# Minibinder mutations at the FliW interface

A tryptophan, the only one in the target sequence, is the most distinctive residue of this site on the flagellar assembly factor FliW from Deefgea. It sits on a strand, and the site around it mixes nonpolar side chains with charged and polar ones. The binder is a 90-residue minibinder. All structures and binding effects described here come from computation, not from experiment.

Target sequence: MQVFQSRFGQIEVDPDTIIHFPLGIPGFEDCKNYKLLHEESQDPQVLWLQSLDDSAAMFTLIEAERLGLNYMLTLSDEECDLIELKNAEDAKLFLILSRPDGSQISANTRAPLVINLQSRKGLQKLDVKADIVFRNT

Starting binder sequence: GEEDIEEEELRFRQGDREVVTITRRNKKTNRYSATARLAGSDDVLEIDFDPEKDREKVKEFARRVKEKFGVFFPPFLILPPEYFKIKPFD

This is the structural model for those sequences.
């Protein structure tokens, strides 16, 4: 266990559970190491992706499937290699929530995070179109 | 009185639908009351809760909102973040 500072105070992190973003997240490219946190619940609705490189950097996430959106994404071979994705079922999609005007909360449906839970590596896929299905076979 | 009440409206857009919440906090008692509805609808779900004691009631409310309106309802729309307990996702 290793101790880090977070937006929720001090947290203990098992190094084997750290999620690595090889390219960072756009706008936060220097933050490559993250811990995923969730609310205490048997069925957590909200997660947080806490940077371990900058304690002030944290993203509020929801799983894309919880919005009931019919998301179909295909990663390129390069994207799959980047996050070591071998089986499609190992990838989970998360959406970053933001408050662009203080009273409205918005999910970034055009740029989901793709996290491989087996390799513990992720990326943000930009410019996703809701009506386009990409297959990489 | 009304000077003891804090009120906040939040909107959460989900595709072509939007959930609107209005949350009222009594500053003296720290009791909360909140409503949730779809934008453009008269159908409203209501809850009264103590944010320290009624966390399970808030979670049940989120399930009721999903069942009635078919939308995802993150609890932070009505429950301040300082009342969440946080767990590592392993």
């Amino acid at each position: 266990m290793q101790v880090f500072q977070s937006r929720f105070g001090q947290i203990e992190v098992d190094p084997d559970t750290i999620i690595h973003f090889p390219l960072g997240i756009p706008g936060f490219e220097d933050c490559k190491n993250y811990k995923l946190l969730h609310e205490e619940s048997q069925d957590p609705q909200v997660l947080w992706l806490q940077s371990l490189d900058d304690s002030a950097a944290m993203f509020t996430l929801i799983e894309a499937e919880r919005l009931g959106l019919n998301y179909m994404l295909t990663l390129s071979d390069e994207e799959c290699d980047l996050i070591e994705l071998k089986n499609a079922e190992d990838a989970k999609l998360f959406l970053i929530l933001s408050r662009p005007d203080g009273s409205q909360i918005s999910a970034n449906t055009r740029a989901p995070l793709v996290i491989n839970l087996q390799s513990r590596k992720g990326l943000q896929k930009l410019d996703v179109k809701a009506d386009i299905v990409f297959r990489n076979t | 009185g009304e000077e003891d009440i804090e009120e906040e409206e939040l909107r959460f857009r989900q595709g072509d639908r939007e959930v609107v919440t209005i949350t009222r906090r009594n500053k003296k008692t720290n009791r909360y009351s909140a409503t949730a509805r779809l934008a453009g609808s008269d159908d409203v779900l209501e809850i009264d809760f103590d944010p320290e004691k009624d966390r399970e009631k808030v979670k049940e409310f989120a399930r009721r909102v999903k069942e009635k309106f078919g939308v995802f309802f993150p609890p932070f729309l009505i429950l301040p973040p300082e009342y969440f307990k946080i767990k590592p996702f392993d």

Each design is compared with the parent sequence, meaning the best design up to that point.

1. The first design combines p.Phe89Glu and p.Asp90Glu in the binder's C-terminal loop. Phe89 packs against target Leu36, His38 and Leu47, with backbone hydrogen bonds to Lys35 and Leu36. Asp90 rests on target Thr17, forms a salt bridge with Lys35 and hydrogen-bonds through its backbone to Arg120. The pair is predicted to be tolerated, without gain, and is not kept. Glu89 loses target His38 and Leu47 but forms salt bridges with Lys35 and Arg120, while Glu90 only grazes Thr17. The new charge pairing may offset the lost contacts.

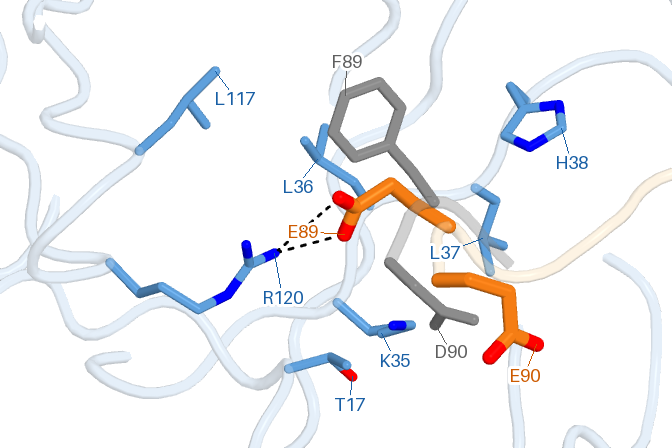
Mutations p.Phe89Glu and p.Asp90Glu near target Lys35, Leu36, His38 and Arg120, with old side chains gray, new ones orange and target residues blue. Only one of the repeated predictions is pictured each time, with dashes for its possible hydrogen bonds; the discussion ignores those that don't recur across predictions.

2. Mutation p.Arg13Tyr alters the binder's first strand, where Arg13 pairs backbone to backbone with target Ile105. Predicted affinity falls. The model cannot place this variant with confidence, and since the original contact uses only the backbone, it does not explain the loss.

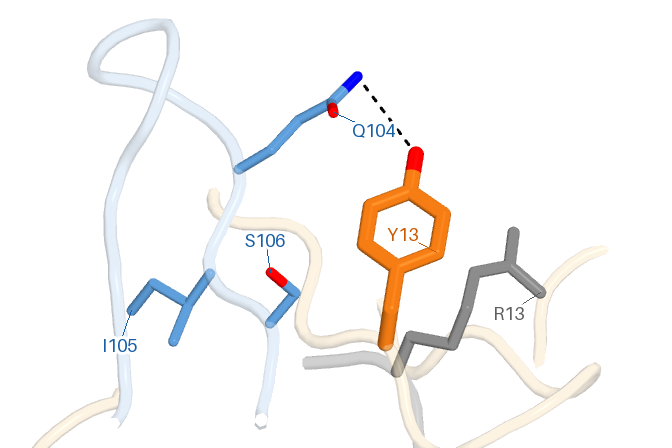
Mutation p.Arg13Tyr beside target Gln104, Ile105 and Ser106.

3. Binder Phe72, a loop residue lying against target Gln45, Ile62, Arg66 and Leu67, is enlarged by p.Phe72Trp. This design is a poorer predicted binder. No reliable pose emerges, but one possibility is that the indole is too bulky for a space that suits a phenyl ring.

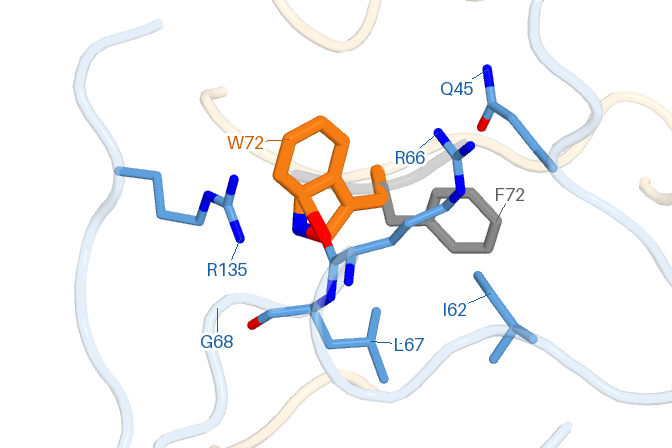
Mutation p.Phe72Trp among target Gln45, Ile62, Arg66 and Leu67.

4. On its own, p.Asp90Glu lengthens the acidic side chain that meets target Thr17 and Lys35. Computed binding holds level, and the parent sequence stays. Glu90 retains only the backbone hydrogen bond to target Arg120, which suggests that a steady salt bridge from this position is dispensable.

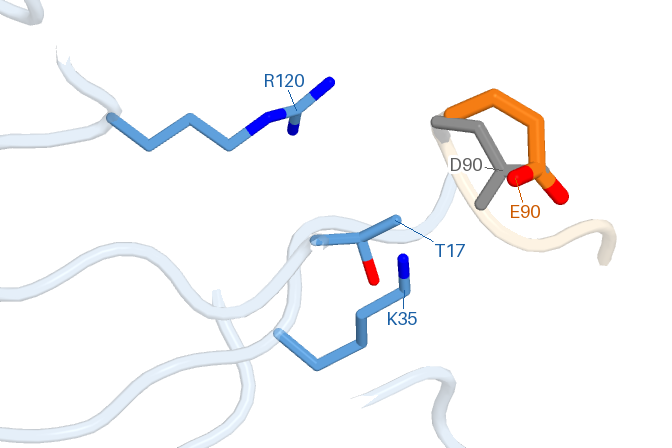
Mutation p.Asp90Glu near target Thr17, Lys35 and Arg120.

5. With p.Phe12Tyr, a hydroxyl is added to the ring in the binder's first strand that packs against target Leu97 and Ile105. The mutation is predicted to be damaging, and the binding mode becomes uncertain. A hydroxyl at the tip of the ring may find no hydrogen-bonding partner among these nonpolar neighbors.

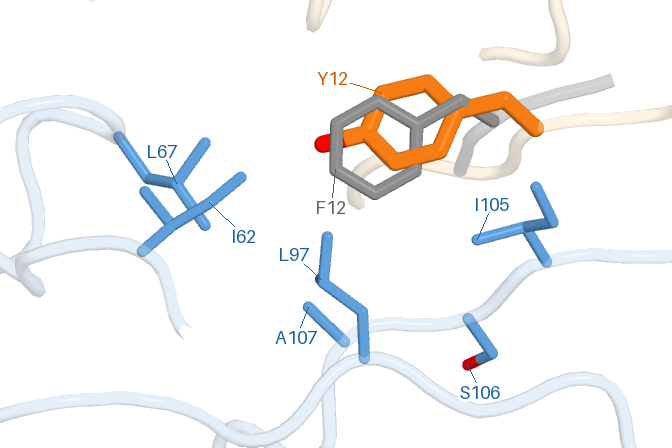
Mutation p.Phe12Tyr near target Ile62, Leu97 and Ile105.

6. Mutation p.Asp90Leu puts a hydrocarbon side chain in place of the binder carboxylate that pairs with target Lys35. Computed binding goes down, and the complex is too uncertain for contacts to be read. Leucine is probably a poor match for the polar surface formed by target Thr17, Lys35 and Arg120.

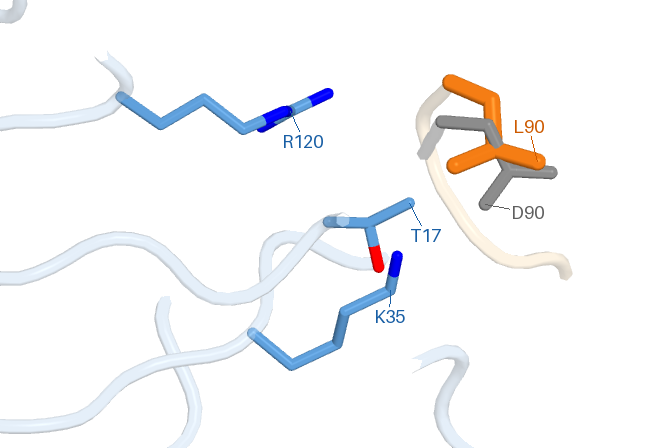
Mutation p.Asp90Leu beside target Thr17, Lys35 and Arg120.

7. This design carries p.Lys59Tyr and p.Phe89Tyr. Lys59, in the binder's first helix, hydrogen-bonds to the backbone of target Glu40, and Phe89 lies on target Leu36, His38 and Leu47. Predicted affinity rises, and the design becomes the parent sequence. Tyr59 trades the hydrogen bond for packing against target Ser41. Tyr89 keeps the old ring's neighbors and adds target Leu37, though its backbone bond to Lys35 lapses. Broader packing may account for the gain, but neither mutation can be credited separately.

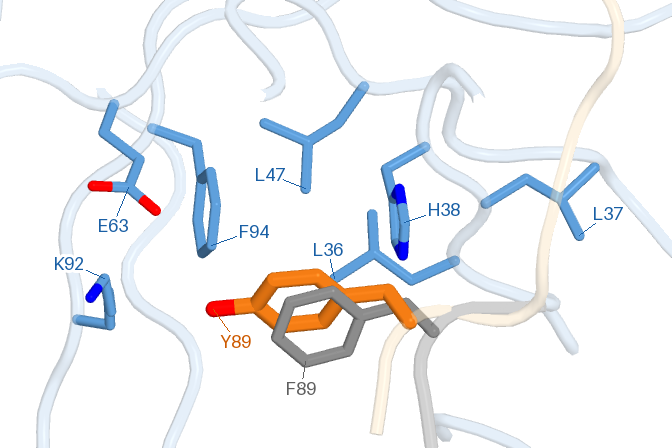
Mutation p.Phe89Tyr near target Leu36, Leu37, His38 and Leu47.

8. Mutations p.Arg11Lys and p.Pro75Leu are made together. Binder Arg11 forms backbone hydrogen bonds with the target strand at Ser103 and Ile105, and loop residue Pro75 touches target Gln45. Predicted affinity is essentially unchanged, so neither is carried forward. Lys11 preserves the strand pairing, which needs no particular side-chain group, and touches target Gln104. Leu75 meets target Glu39 instead of Gln45. Binder Pro74 now contacts target Gln45 and Val46, and binder Lys66 forms a salt bridge with target Asp43. The contacts appear to shift without net benefit.

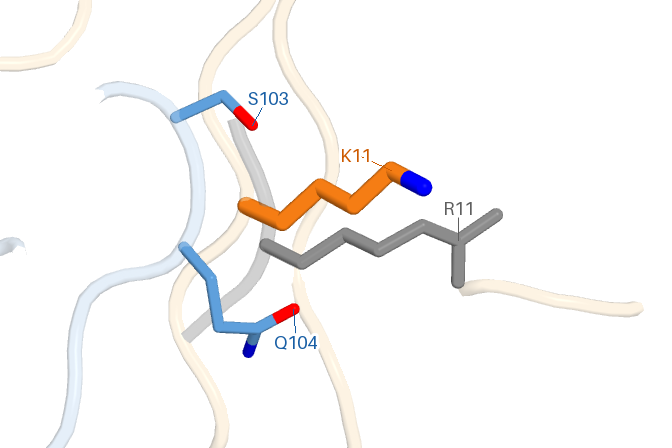
Mutation p.Arg11Lys next to target Ser103 and Gln104.

9. In p.Lys85Arg, one basic residue replaces another at a binder loop position that packs against target Glu40 and pairs with its backbone. The mutation is predicted to be tolerated but brings no advantage, and it is set aside. Arg85 makes the same contacts, and binder Tyr89 picks up target Leu117. Either long side chain seems able to lie along the glutamate.

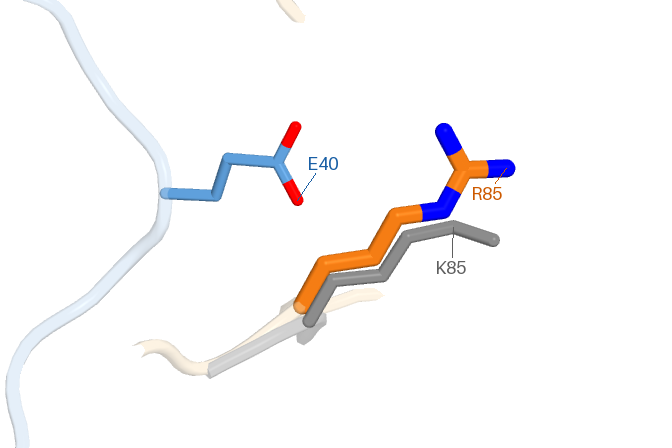
Mutation p.Lys85Arg alongside target Glu40.

10. Mutation p.Asp90Asn removes the charge from binder Asp90, whose only steady contact in this parent sequence is the backbone bond to target Arg120. Computed binding stays about the same, and aspartate is retained. Asn90 keeps that bond, touches target Thr17 and hydrogen-bonds to Lys35, as does the backbone of binder Tyr89. A neutral amide can apparently stand in for the carboxylate.

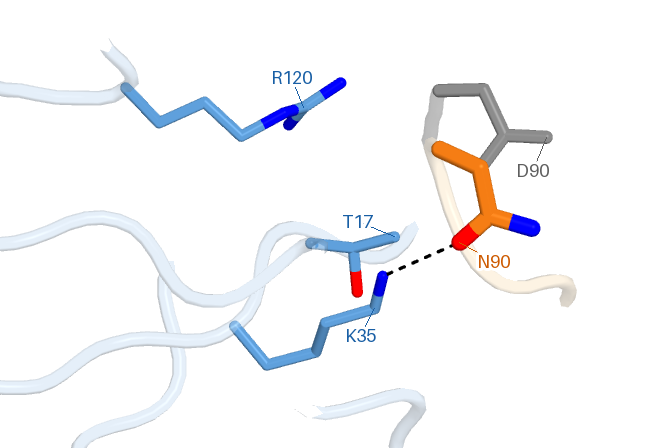
Mutation p.Asp90Asn with target Thr17, Lys35 and Arg120.

11. Binder Phe84 packs from a loop against target Glu39 and Trp48, and p.Phe84Met exchanges its ring for a flexible chain. The design is neither a better nor a poorer predicted binder and is not adopted. Met84 still lies on target Trp48 but leaves Glu39, while binder Arg17 gains a contact with target Phe134. Nonpolar cover for the tryptophan may matter more here than aromatic character.

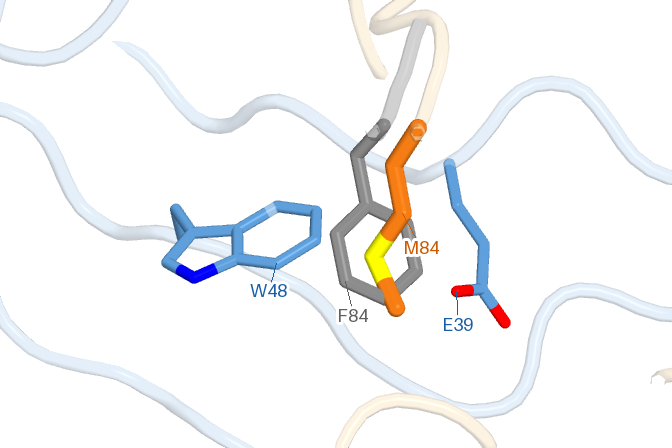
Mutation p.Phe84Met near target Glu39 and Trp48.

12. Mutation p.Pro81Leu changes a binder loop residue that makes no steady contact with the target. It is predicted to boost binding and joins the parent sequence. Leu81 reaches target Phe8 and Trp48, and elsewhere binder Gln14 touches target Phe134. The longer, branched side chain probably buries aromatic surface that proline leaves uncovered.

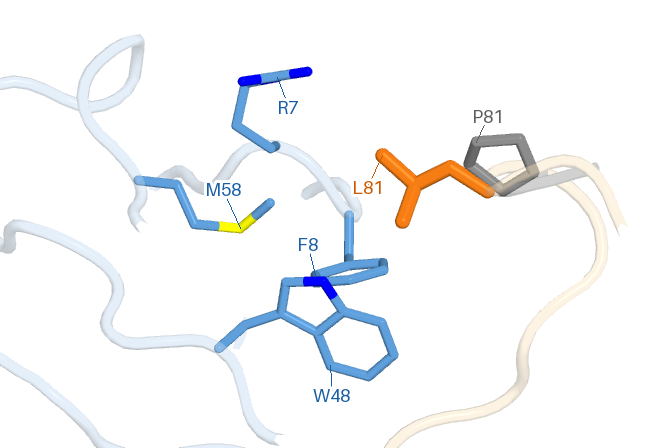
Mutation p.Pro81Leu near target Arg7, Phe8, Trp48 and Met58.

13. The p.Lys85Arg mutation returns on the new parent sequence, where Lys85 still lies along target Glu40 and pairs with its backbone. Once more, predicted affinity does not shift appreciably, and lysine stays. Arg85 reproduces both interactions, although binder Gln14 loses target Phe134. The two basic residues look interchangeable here.

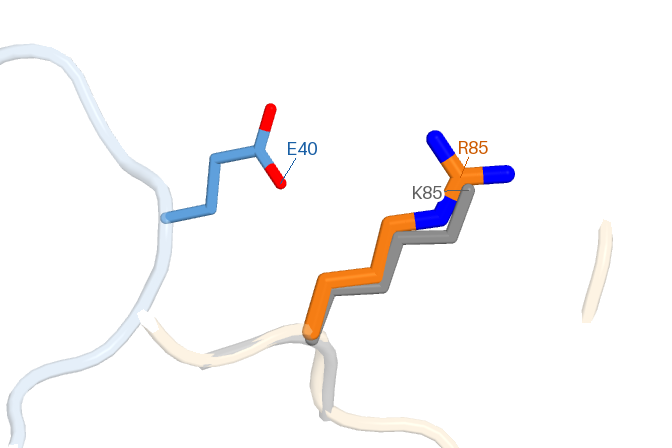
Mutation p.Lys85Arg beside target Glu40.

14. This design pairs p.Phe12Trp with p.Asp90Asn. Binder Phe12 sits on target Leu97 and Ile105, and Asp90 engages target Thr17, Lys35 and Arg120. Together the mutations are predicted to be tolerated, leaving the parent sequence in place. Trp12 extends its packing to target Ile62 and Ser106, while Asn90 holds Thr17 and Lys35 but not Arg120. Binder Gln14 and Pro75 lose target Phe134 and Gln45, respectively. Since the larger tryptophan fits, the trouble with tyrosine in design 5 more likely lies in its hydroxyl than in its size.

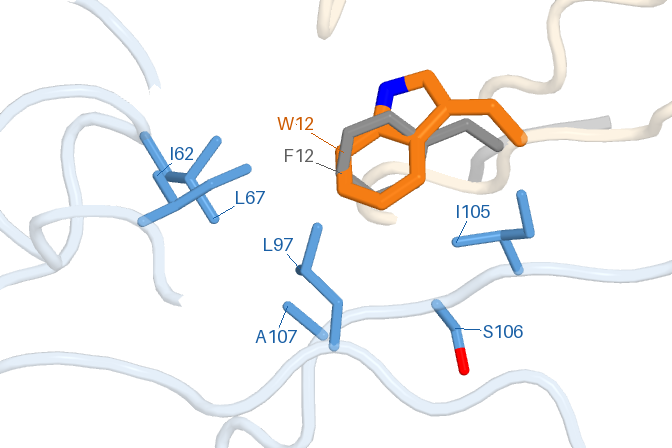
Mutation p.Phe12Trp near target Ile62, Leu97, Ile105 and Ser106.

15. Mutation p.Leu81Ala trims the binder side chain that covers target Phe8 and Trp48 to a methyl group. Predicted affinity falls. Ala81 only brushes target Phe8 and no longer reaches Trp48. Taken with the proline comparison, this suggests that the position needs enough nonpolar reach to meet both rings, and that merely removing proline is insufficient.

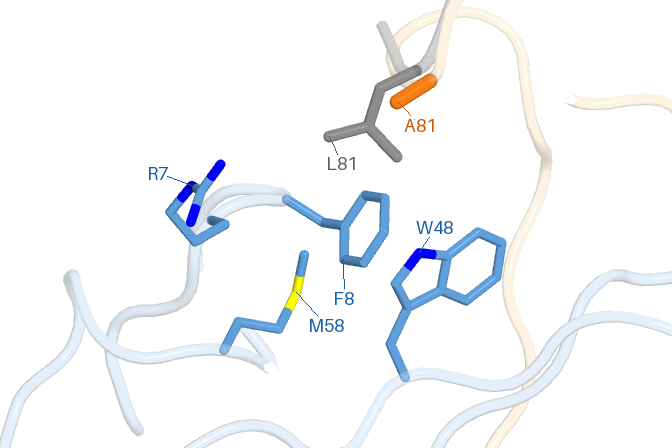
Mutation p.Leu81Ala facing target Phe8 and Trp48.

16. With p.Asp90Ser, a short hydroxyl side chain replaces the binder aspartate that touches target Thr17 and forms a salt bridge with Lys35. The result is a poorer predicted binder. Ser90 keeps just the backbone bond to target Arg120, although the backbone of binder Tyr89 gains one to Lys35. Serine may be too short for this polar patch. The contacts alone do not settle it, because the tolerated glutamate of design 4 loses the same ones.

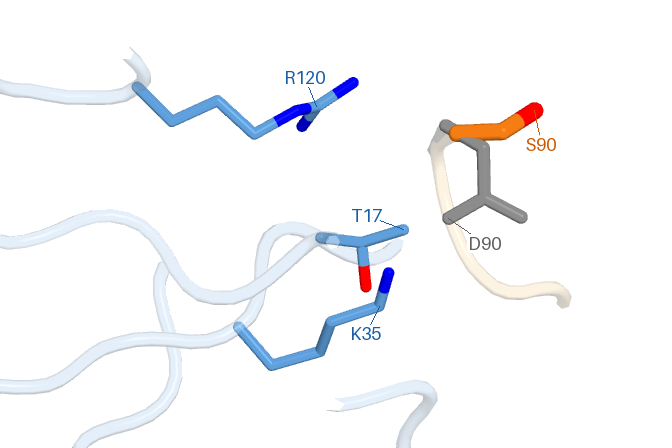
Mutation p.Asp90Ser near target Thr17, Lys35 and Arg120.

17. Mutation p.Asp90Ala removes the same carboxylate from beside target Thr17 and Lys35. It is predicted to diminish binding. Only the backbone bond to target Arg120 survives. The variants at this binder position together suggest that a carboxylate or amide suits the nearby basic residues better than a small or nonpolar side chain does.

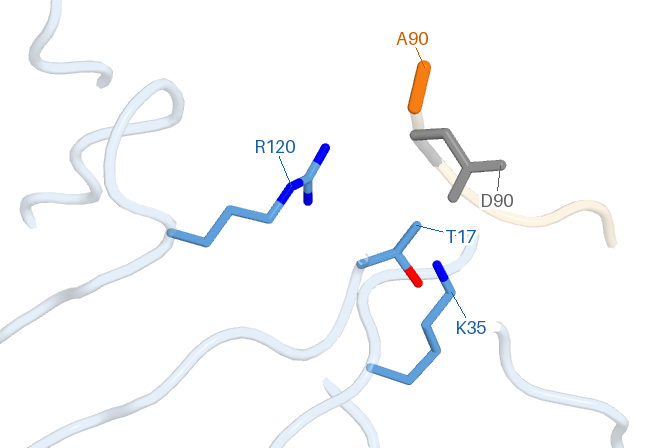
Mutation p.Asp90Ala next to target Thr17, Lys35 and Arg120.

18. Binder Phe76 reaches from a loop to target Val46, Thr60, Leu97 and Ile105, and p.Phe76Val replaces it with a small branched residue. Computed binding goes up sharply, making this design the parent sequence. Val76 touches only target Val46. However, binder Pro74 now packs against target Leu97 and binder Ile86 against target His38, while binder Gln14 loses target Phe134. The ring may have crowded the interface, so that removing it lets neighboring residues settle closer. The contact changes alone do not explain so large a gain.

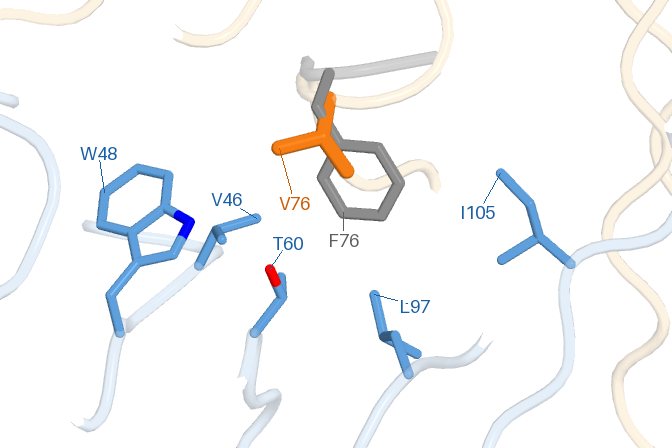
Mutation p.Phe76Val among target Val46, Thr60, Leu97 and Ile105.

19. Mutations p.Leu77Trp and p.Lys87Leu are introduced together. Binder Leu77 packs from a loop against target Ile105. Lys87, on the binder's fifth strand, pairs with the backbone of target His38 and lies against His38 and Glu40. The combination is predicted to be damaging. Leu87 keeps those contacts, and Trp77 adds target Leu97, but binder Phe12 loses target Leu97 and Ser106. Binder Leu10 moves from target Ser103 to Arg99, and binder Tyr59 gains packing and a hydrogen bond with target Glu39. The indole may displace Phe12, or the positive charge near target Glu40 may be missed. This design cannot separate the two.

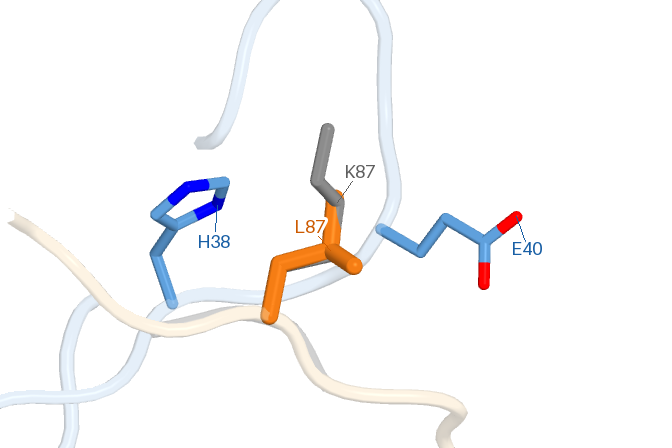
Mutation p.Lys87Leu beside target His38 and Glu40.

## Final design

Design 18 is the best overall, carrying p.Lys59Tyr, p.Phe76Val, p.Pro81Leu and p.Phe89Tyr. It is a far better predicted binder than the starting sequence, and its interface is modelled with confidence.

Final binder sequence: GEEDIEEEELRFRQGDREVVTITRRNKKTNRYSATARLAGSDDVLEIDFDPEKDREKVYEFARRVKEKFGVFFPPVLILPLEYFKIKPYD

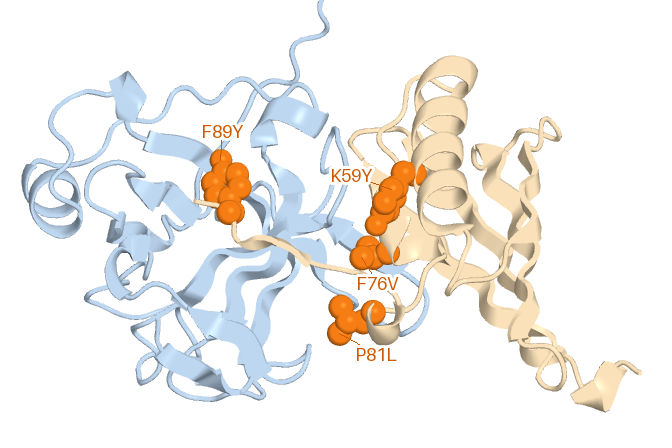
The whole final complex, with the target pale blue, the binder pale orange and side chains that differ from the start shown as orange spheres.

## What the target wants from a binder

The modelled interface rests on two stretches of backbone pairing. Binder Arg11 pairs with target Ser103 and Ile105, while binder Lys85, Lys87 and Tyr89 pair with target Glu40, His38 and Leu36, respectively. Lysine and arginine both appear acceptable at binder positions 11 and 85.

Around target Phe8 and Trp48, the predictions favor nonpolar cover from binder Leu81, Ile86 and either phenylalanine or methionine at 84. Around target Val46, Leu97 and Ile105, they favor a compact valine at binder position 76, the source of the largest computed gain, and phenylalanine at 12, where tryptophan is tolerated alongside Asn90. Binder Phe72 suits the surface by target Ile62 and Leu67. Tyrosines at binder positions 59 and 89 are favored as a pair. Near target Lys35 and Arg120, binder position 90 fares best with aspartate, asparagine or glutamate.

The predictions argue against tyrosine at binder positions 12 and 13, tryptophan at 72, phenylalanine at 76, proline or alanine at 81, and leucine, serine or alanine at 90. They also disfavor Trp77 combined with Leu87. Overall, they favor side chains sized to their spot, with more reach toward the target's tryptophan and less bulk beside target Val46.